# A minibinder against a gammaproteobacterial beta-glucanase

The binder covered a surface of this beta-glucanase where helices and loops lie beside a pair of aromatic-rich strands. The patch offered tryptophan, histidine and phenylalanine rings, interspersed with aspartates and other polar groups.

Target sequence: MNKILTFFATALLAIGCSSTLSPQAPATQAPAVLDYGDHTSQTLTTNAWKALIAGNYEHAIKYTEKCAELYEDRARAMQASLKAKAHIDKVHDYWALNDVGTSYFIKGEALTKLGKKNEAVAAYKVVRDELFYAQAWDPKGWFWSPADAAYPKINALSGDF

Starting binder, 77 residues: QDLSGWTPEEKYSLQMMESELEAAEKRPGLNPERVEAMRVLYEGAKAAKDDAAARQVYMKAYRRVFVAYHKEFQRQQ

Backbone model:
Amino acid sequence: MNKILTFFATALLAIGCSSTLSPQAPATQAPAVLDYGDHTSQTLTTNAWKALIAGNYEHAIKYTEKCAELYEDRARAMQASLKAKAHIDKVHDYWALNDVGTSYFIKGEALTKLGKKNEAVAAYKVVRDELFYAQAWDPKGWFWSPADAAYPKINALSGDF
Amino acid sequence: QDLSGWTPEEKYSLQMMESELEAAEKRPGLNPERVEAMRVLYEGAKAAKDDAAARQVYMKAYRRVFVAYHKEFQRQQ
Repeated sequence: MNKILTFFATALLAIGCSSTLSPQAPATQAPAVLDYGDHTSQTLTTNAWKALIAGNYEHAIKYTEKCAELYEDRARAMQASLKAKAHIDKVHDYWALNDVGTSYFIKGEALTKLGKKNEAVAAYKVVRDELFYAQAWDPKGWFWSPADAAYPKINALSGDF
Repeated sequence: QDLSGWTPEEKYSLQMMESELEAAEKRPGLNPERVEAMRVLYEGAKAAKDDAAARQVYMKAYRRVFVAYHKEFQRQQ
């Protein structure tokens, strides 16, 4: 969290487009082509983090949604098999739970940045309430709980615990 | 890296092991014998790409050494 808040507001829009009630352009809403790589949960989650840090919040959400699309059923089965967070010698066994849980946290972060508070709370609640044994690795050298981290995020957005 | 035939858990574990090892290698002096063992076991798992039983042996051994290393790291926090 004590990260870099020195980053820059990115370049702004080249305007001239305010009369957008032309519904002619579903194609203008076509998703950018996103590279999902090898479609593994760890690649999708890593790319979601990179997109979030770069301020590409819509891309971060797309990576997290692809991860959930491919792995959420597996993650929920892993959650159901546990009675507590796995010990660190077993944490890799729960790869889908870990990455899908983390993906919902990232999605909450990206939606918050987009000002979509109700959707952000919904994403955080999935990891807080349904995937709460997920564990994430911080490359600085520790495991953390996306579910535990979601509590203050939800409170800040909604005042709900 | 061609990881055809690896399970999703094995692919995840290899990436996690790489990140865990890199973090450990950036800490000068903390338990260098265990860090070297982790490096050897990580490289052994990668080298056993066509031998599932062997790479599982390397991966399990890595996890045991990592647990011991990580407990010492946490003790210093």

The binder's first helix ran across target Q42, H92, W95 and W137, while its third helix met target I88, D89, D93 and F143. All structures and binding effects here were computed, and none was measured. Each design was compared with the template, meaning the best design up to that point. Edits always refer to binder residues.

## 1. Y12->T + A23->K

Binder Y12, on the first helix, lay against target Q42, H92, W95 and D99 and hydrogen-bonded to N98. Binder A23, further along, only grazed target W137, P139 and G141.

The design came out far behind in the prediction, with no reliable placement on the target. Threonine is probably too short to fill the tyrosine's space, though the added lysine may also have contributed.

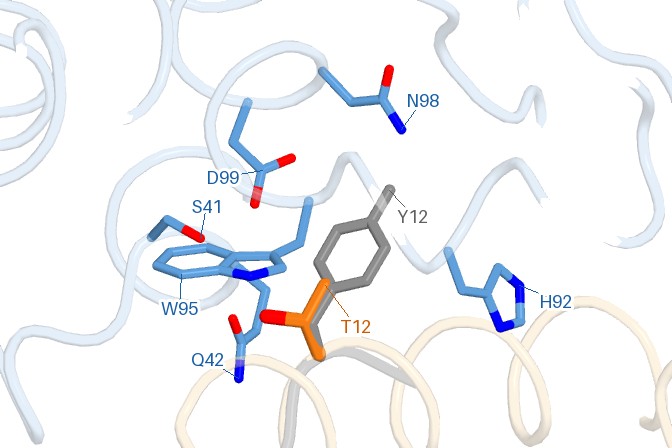
Y12->T overlaid on the template's pose near target Q42, H92, W95 and N98, with the old side chain gray, the new one orange and target residues blue. In every panel, a dashed line is a polar contact in that particular model; some don't hold up in repeat predictions, and the text doesn't count them.

## 2. Y12->F + S13->D

Binder Y12 reached target N98 with a hydrogen bond, and its neighbour S13 both touched and hydrogen-bonded to target H92.

Predicted binding was much worse, and the complex could not be modelled with confidence. Phenylalanine keeps the ring but lacks the hydroxyl, while aspartate brings negative charge near an already acidic patch. Either could have mattered.

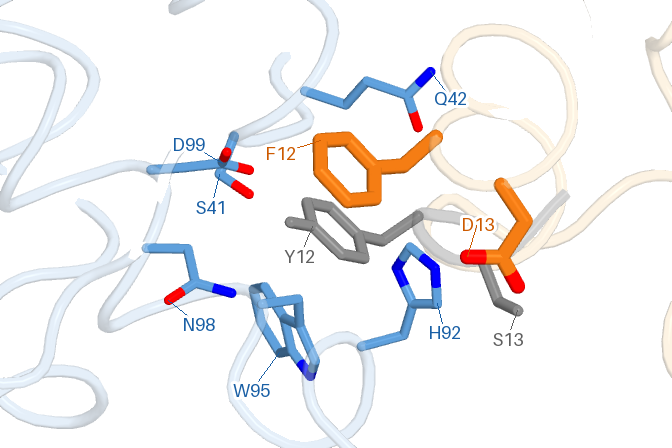
Y12->F + S13->D, shown with target Q42, H92, W95, N98 and D99.

## 3. R27->L + H70->I

Binder R27, in a loop, hydrogen-bonded to the backbone of target K140. Binder H70, on the third helix, rested on target I88 and W137.

This pair scored far below the template. L27 made no lasting contact and I70 kept only target I88, although binder A23 settled against target P139. Losing a hydrogen-bond donor and a ring together probably loosened this end of the interface.

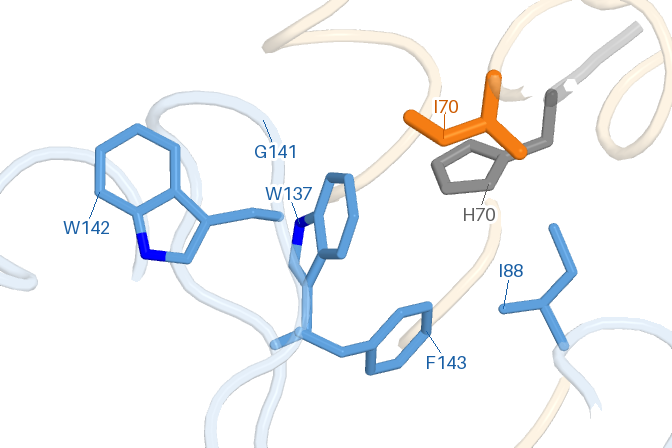
H70->I among target I88, W137, W142 and F143.

## 4. K11->I + Y12->K

Binder K11 made a backbone hydrogen bond with target Q42, and Y12 sat between target Q42, H92, W95 and D99.

The edits were predicted to weaken binding sharply, leaving no dependable pose. Lysine might seem a match for target D99, but a flexible chain probably cannot replace a broad ring with a hydroxyl at its tip. The isoleucine's share was unresolved.

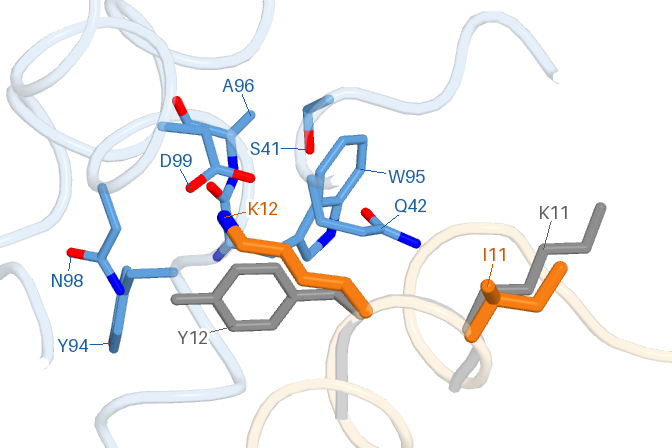
K11->I + Y12->K overlaid on the template's pose, with target Q42, W95, N98 and D99.

## 5. E9->H + V67->L

Binder E9, early in the first helix, lay against target W95 and D93, despite sharing the latter's charge. Binder V67, on the third helix, touched target I88 and D89.

The design was predicted to bind worse. H9 kept both contacts and added hydrogen bonds to target D93 and the H92 backbone, while L67 kept valine's partners. These apparently favorable contacts did not explain the decline.

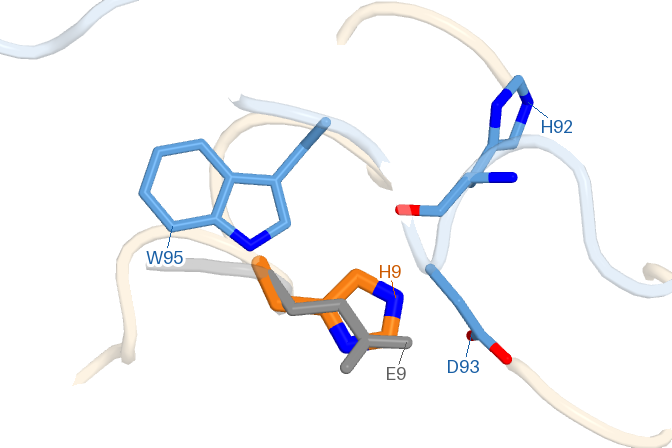
E9->H beside target H92, D93 and W95.

## 6. D50->N + H70->Y

Binder D50 sat in a loop without sustained target contact. Binder H70 leaned on target I88 and W137.

The design came out ahead in the prediction and became the template. Y70 retained both partners, extended to target W142 and F143, and hydrogen-bonded to the F143 backbone. N50 remained out of contact. The longer aromatic side chain, able to reach the strand with its hydroxyl, was the likelier cause, though it was not tested alone.

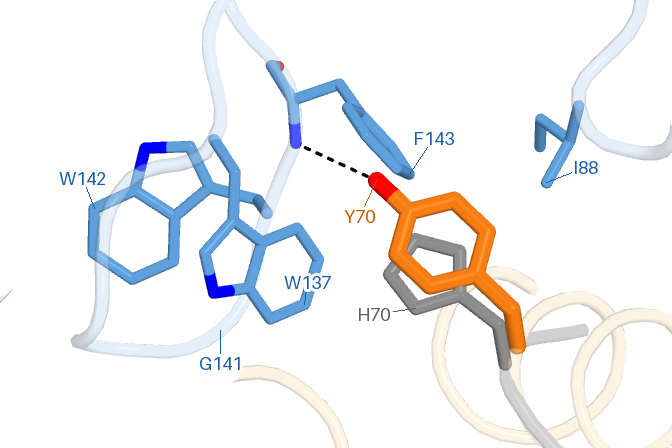
H70->Y with target I88, W137, W142 and F143.

## 7. K11->L + L21->I

In the new template, binder K11 only brushed target T40 and Q42. Binder L21, also on the first helix, had no consistent target partner.

These edits were predicted to strengthen binding, and both were carried forward. L11 made the backbone hydrogen bond with target Q42 seen in the starting design, I21 stayed off the interface, and binder M16 gained contact with target F143. A backbone bond needs no particular side chain, so the benefit may have come from better seating of the helix.

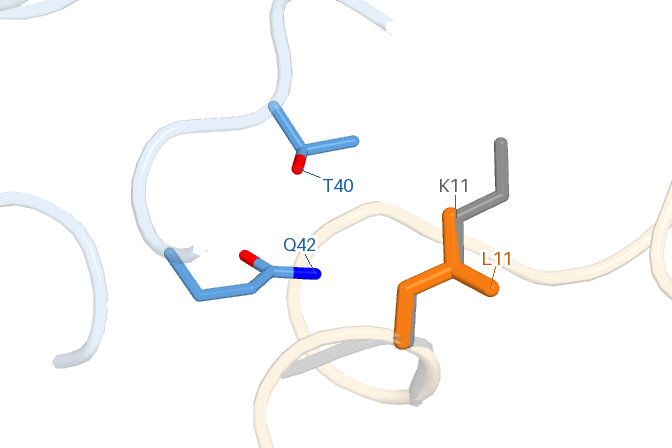
K11->L next to target T40 and Q42.

## 8. Y12->F + F73->V

Binder Y12 still held its hydrogen bond to target N98. Binder F73, on the third helix, skimmed target G141 and W142.

The result scored far below the template and had no trustworthy pose. Phenylalanine at position 12 had now fared this way with two different companion edits, suggesting that the hydroxyl mattered. Shrinking F73 could have added to the loss.

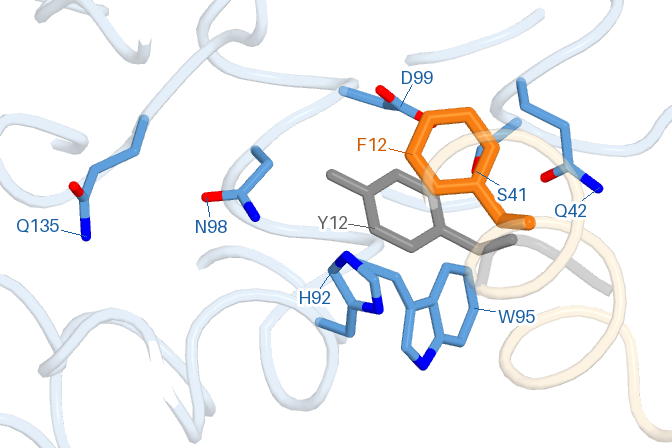
Y12->F overlaid on the template's pose, with target H92, W95, N98 and Q135.

## 9. Y12->S + Y70->F

Both binder tyrosines combined packing with a hydrogen bond: Y12 to target N98, and Y70 to the target F143 backbone.

The prediction put this design far behind, without a credible binding arrangement. Serine offers a hydroxyl without the reach, and phenylalanine a ring without the hydroxyl. Position 12 had been sensitive throughout, so the cost of F70 itself remained unknown.

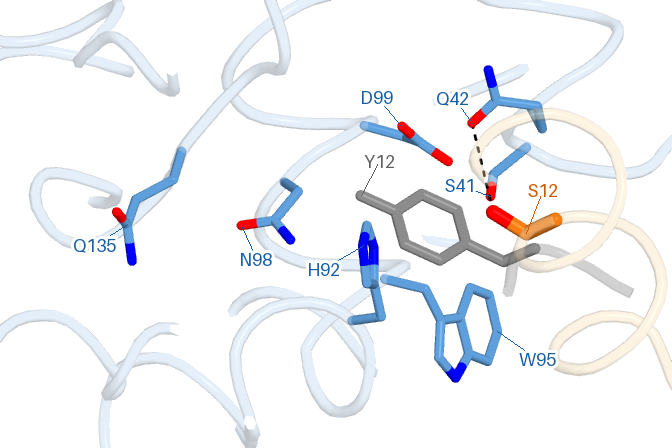
Y12->S among target Q42, H92, W95, N98 and D99.

## 10. S13->N + Q15->Y

On the first helix, binder S13 hydrogen-bonded to target H92, while Q15 touched target Q42 and hydrogen-bonded to T46.

Binding was predicted to be much worse. N13 hardly reached target H92, and Y15 kept Q42 but lost the T46 bond. Binder Y12 also lost its bond to target N98, and M16 its contact with target F143. The larger side chains may have displaced the first helix, outweighing small packing gains on the third.

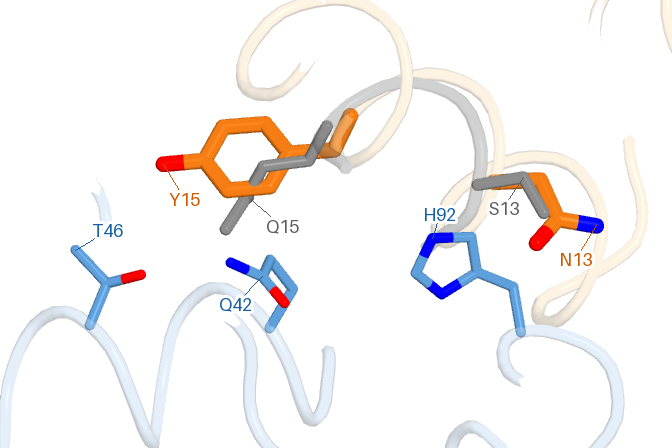
S13->N + Q15->Y with target Q42, T46 and H92.

## 11. S13->Q + M17->K

Binder S13 sat against target H92, which M17, one helical turn away, touched only lightly.

The design scored below the template. Q13 stayed on target H92 and hydrogen-bonded to its backbone and to D93, while K17 made no persistent contact. However, binder P8 left target W95, E9 left target D93, and binder R63 approached the like-charged target K90. The new bonds apparently came at the expense of the surrounding fit.

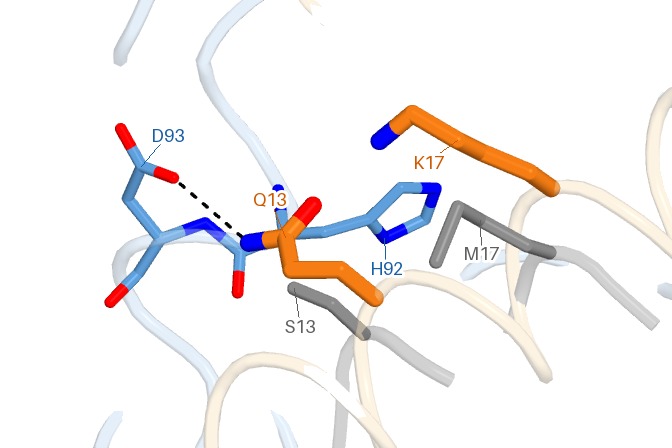
S13->Q + M17->K near target H92 and D93.

## 12. S13->D + Q15->S

Binder S13 and Q15 supplied hydrogen bonds to target H92 and T46, respectively.

The pair was predicted to weaken binding. D13 still touched target H92 and S15 still touched Q42, but both hydrogen bonds disappeared, a plausible cause that binder Y70's renewed contact with target W137 did not offset. Since D13 allowed a pose here, Y12->F looked the likelier reason that design 2 had none.

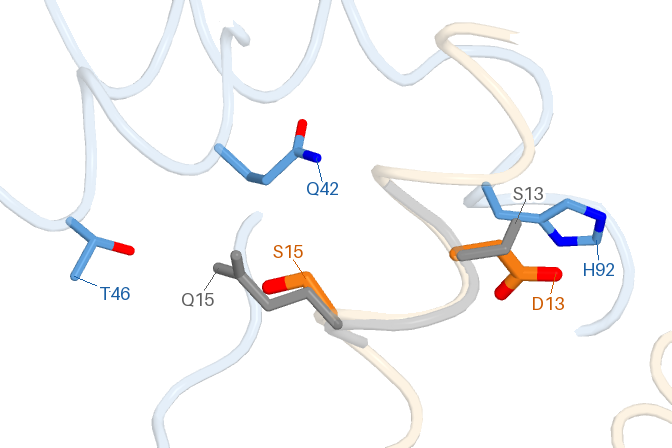
S13->D + Q15->S with target Q42, T46 and H92.

## 13. E9->F + R27->N

Binder E9 lay on target D93 and W95, and R27 reached the target K140 backbone.

This design came out well behind in the prediction. F9 packed against target H92, D93 and W95, but N27 lost the loop contact. Binder S13 came away from target H92, and L11 lost its bond with target Q42. The bulky ring may have shifted the helix, while asparagine was probably too short to replace arginine.

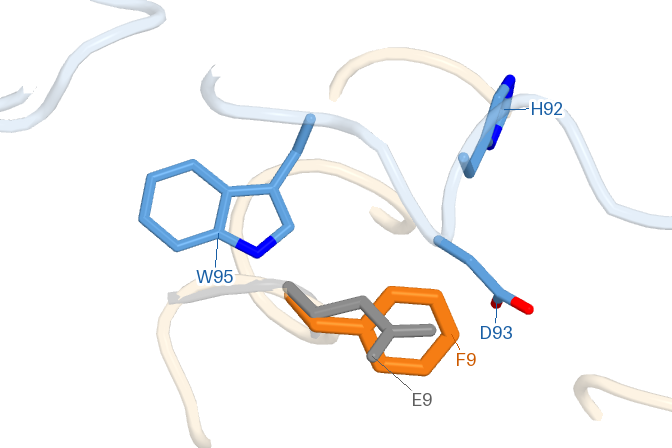
E9->F against target H92, D93 and W95.

## 14. E9->D + R63->H

Binder E9 and R63 both approached target D93, with R63 forming a salt bridge from the third helix.

The design was predicted to bind far worse. D9 touched and hydrogen-bonded to target W95, but H63 merely grazed H92, and the salt bridge was gone. Binder S13 and Q15 lost their hydrogen bonds too. Histidine, shorter and mostly neutral, probably could not balance this acidic region as arginine had.

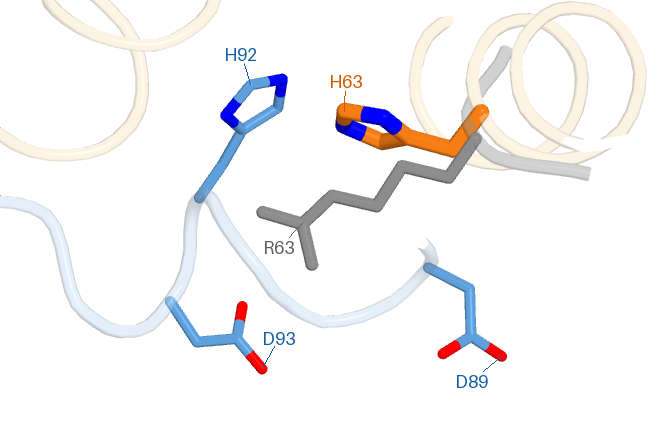
R63->H near target D89, H92 and D93.

## 15. L11->Q + E20->K

Binder L11 made a backbone hydrogen bond with target Q42. Binder E20, on the first helix, hydrogen-bonded to target H92 and lay against W137.

The design scored far lower, and the binder adopted a different pose. Q11 had no regular contact, while K20 formed a salt bridge with target D148 and touched Y151. The charge reversal may have disfavored the original site, and the new salt bridge did not compensate.

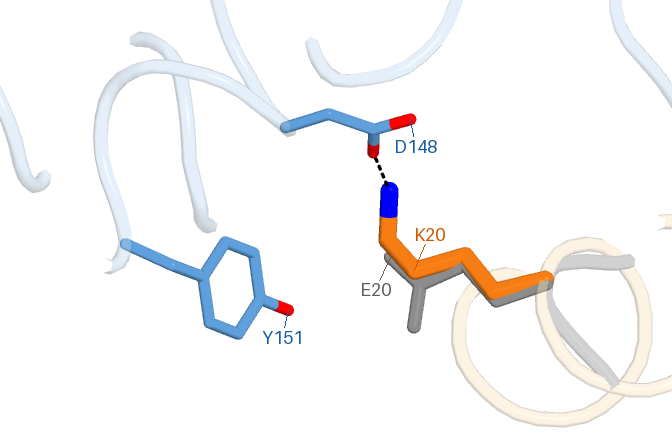
E20->K with the two binders superimposed, showing target D148 and Y151.

## 16. A23->V + R63->M

Binder A23 lightly touched target W137 and the P139 to G141 stretch, while R63 paired with target D93.

Predicted binding weakened greatly, and no convincing pose emerged. Methionine is long but cannot form a salt bridge, which fitted the result with histidine at this position. Valine, being less suited to a helix than alanine, may also have played a part.

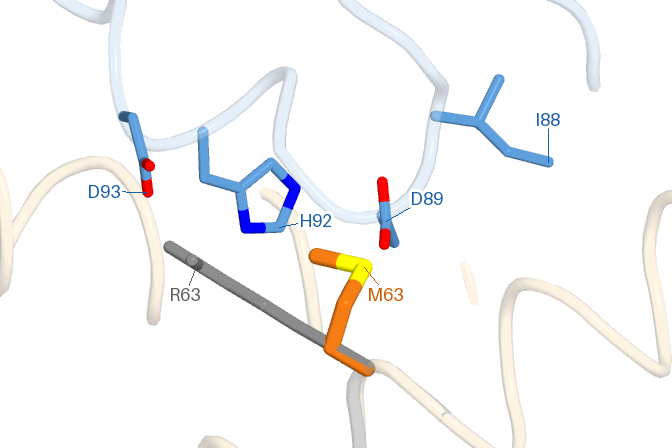
R63->M overlaid on the template's pose, with target I88, D89, H92 and D93.

## 17. E9->S + E20->M

Binder E9 rested on target D93 and W95, and E20 combined a hydrogen bond to target H92 with packing on W137.

The prediction placed this design far behind. S9 made only faint contact, and M20 packed on target H92 and W137 without the hydrogen bond. Binder R27 gained a bond to the target G141 backbone, but Y12 and Q15 lost theirs to target N98 and T46. The two glutamates may have helped hold the helix in register.

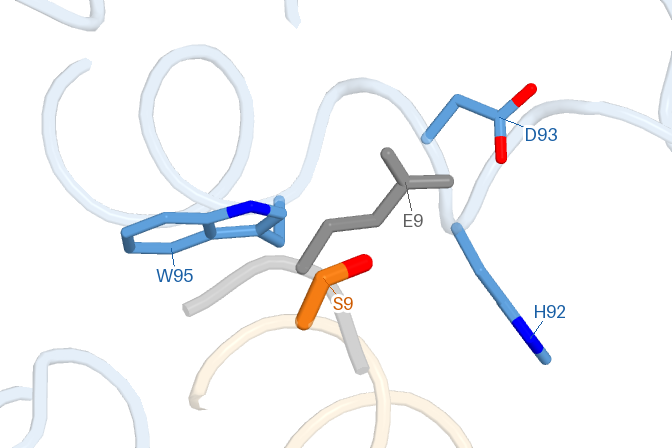
E9->S beside target H92, D93 and W95.

## The best design and what the target wants

Design 7 was the best overall. It carried K11->L + L21->I + D50->N + H70->Y, had a confidently modelled interface, and was predicted to bind far better than the starting binder.

Final sequence: QDLSGWTPEELYSLQMMESEIEAAEKRPGLNPERVEAMRVLYEGAKAAKNDAAARQVYMKAYRRVFVAYYKEFQRQQ

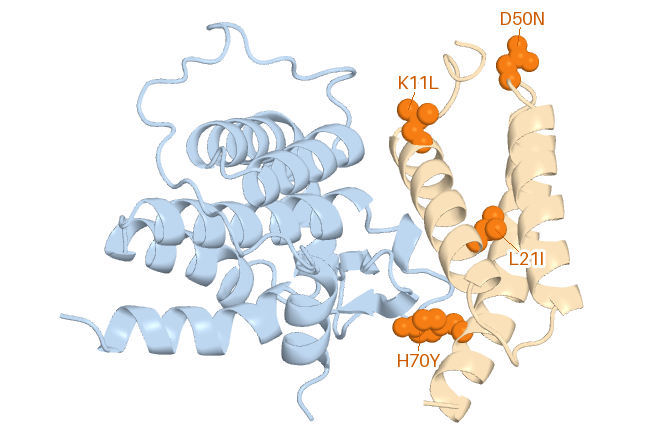
The whole final complex, with the target pale blue, the binder pale orange and side chains that differ from the start as orange spheres.

The predictions favored two binder tyrosines, each combining ring packing with a hydrogen bond: Y12 between target H92 and W95, reaching N98, and Y70 against target I88, W142 and F143. Every design that replaced Y12, even with phenylalanine, lacked a confident pose.

Around these, the predictions favored small, polar S13 and acidic E20 at target H92, Q15 reaching target T46, and long, positive side chains at R63 for target D93 and R27 for the K140 backbone. Leucine at position 11 accompanied a gain. Binder M16 and F66 covered target W137 and F143, but were never varied.

Edits came in pairs, so these preferences remained inferences. The predictions argued against larger side chains at position 13, removing the charge at 20 or 63, and replacing E9 merely because it sat near a like charge. Added local contacts repeatedly failed to help when the hydrogen bonds along the first helix were lost.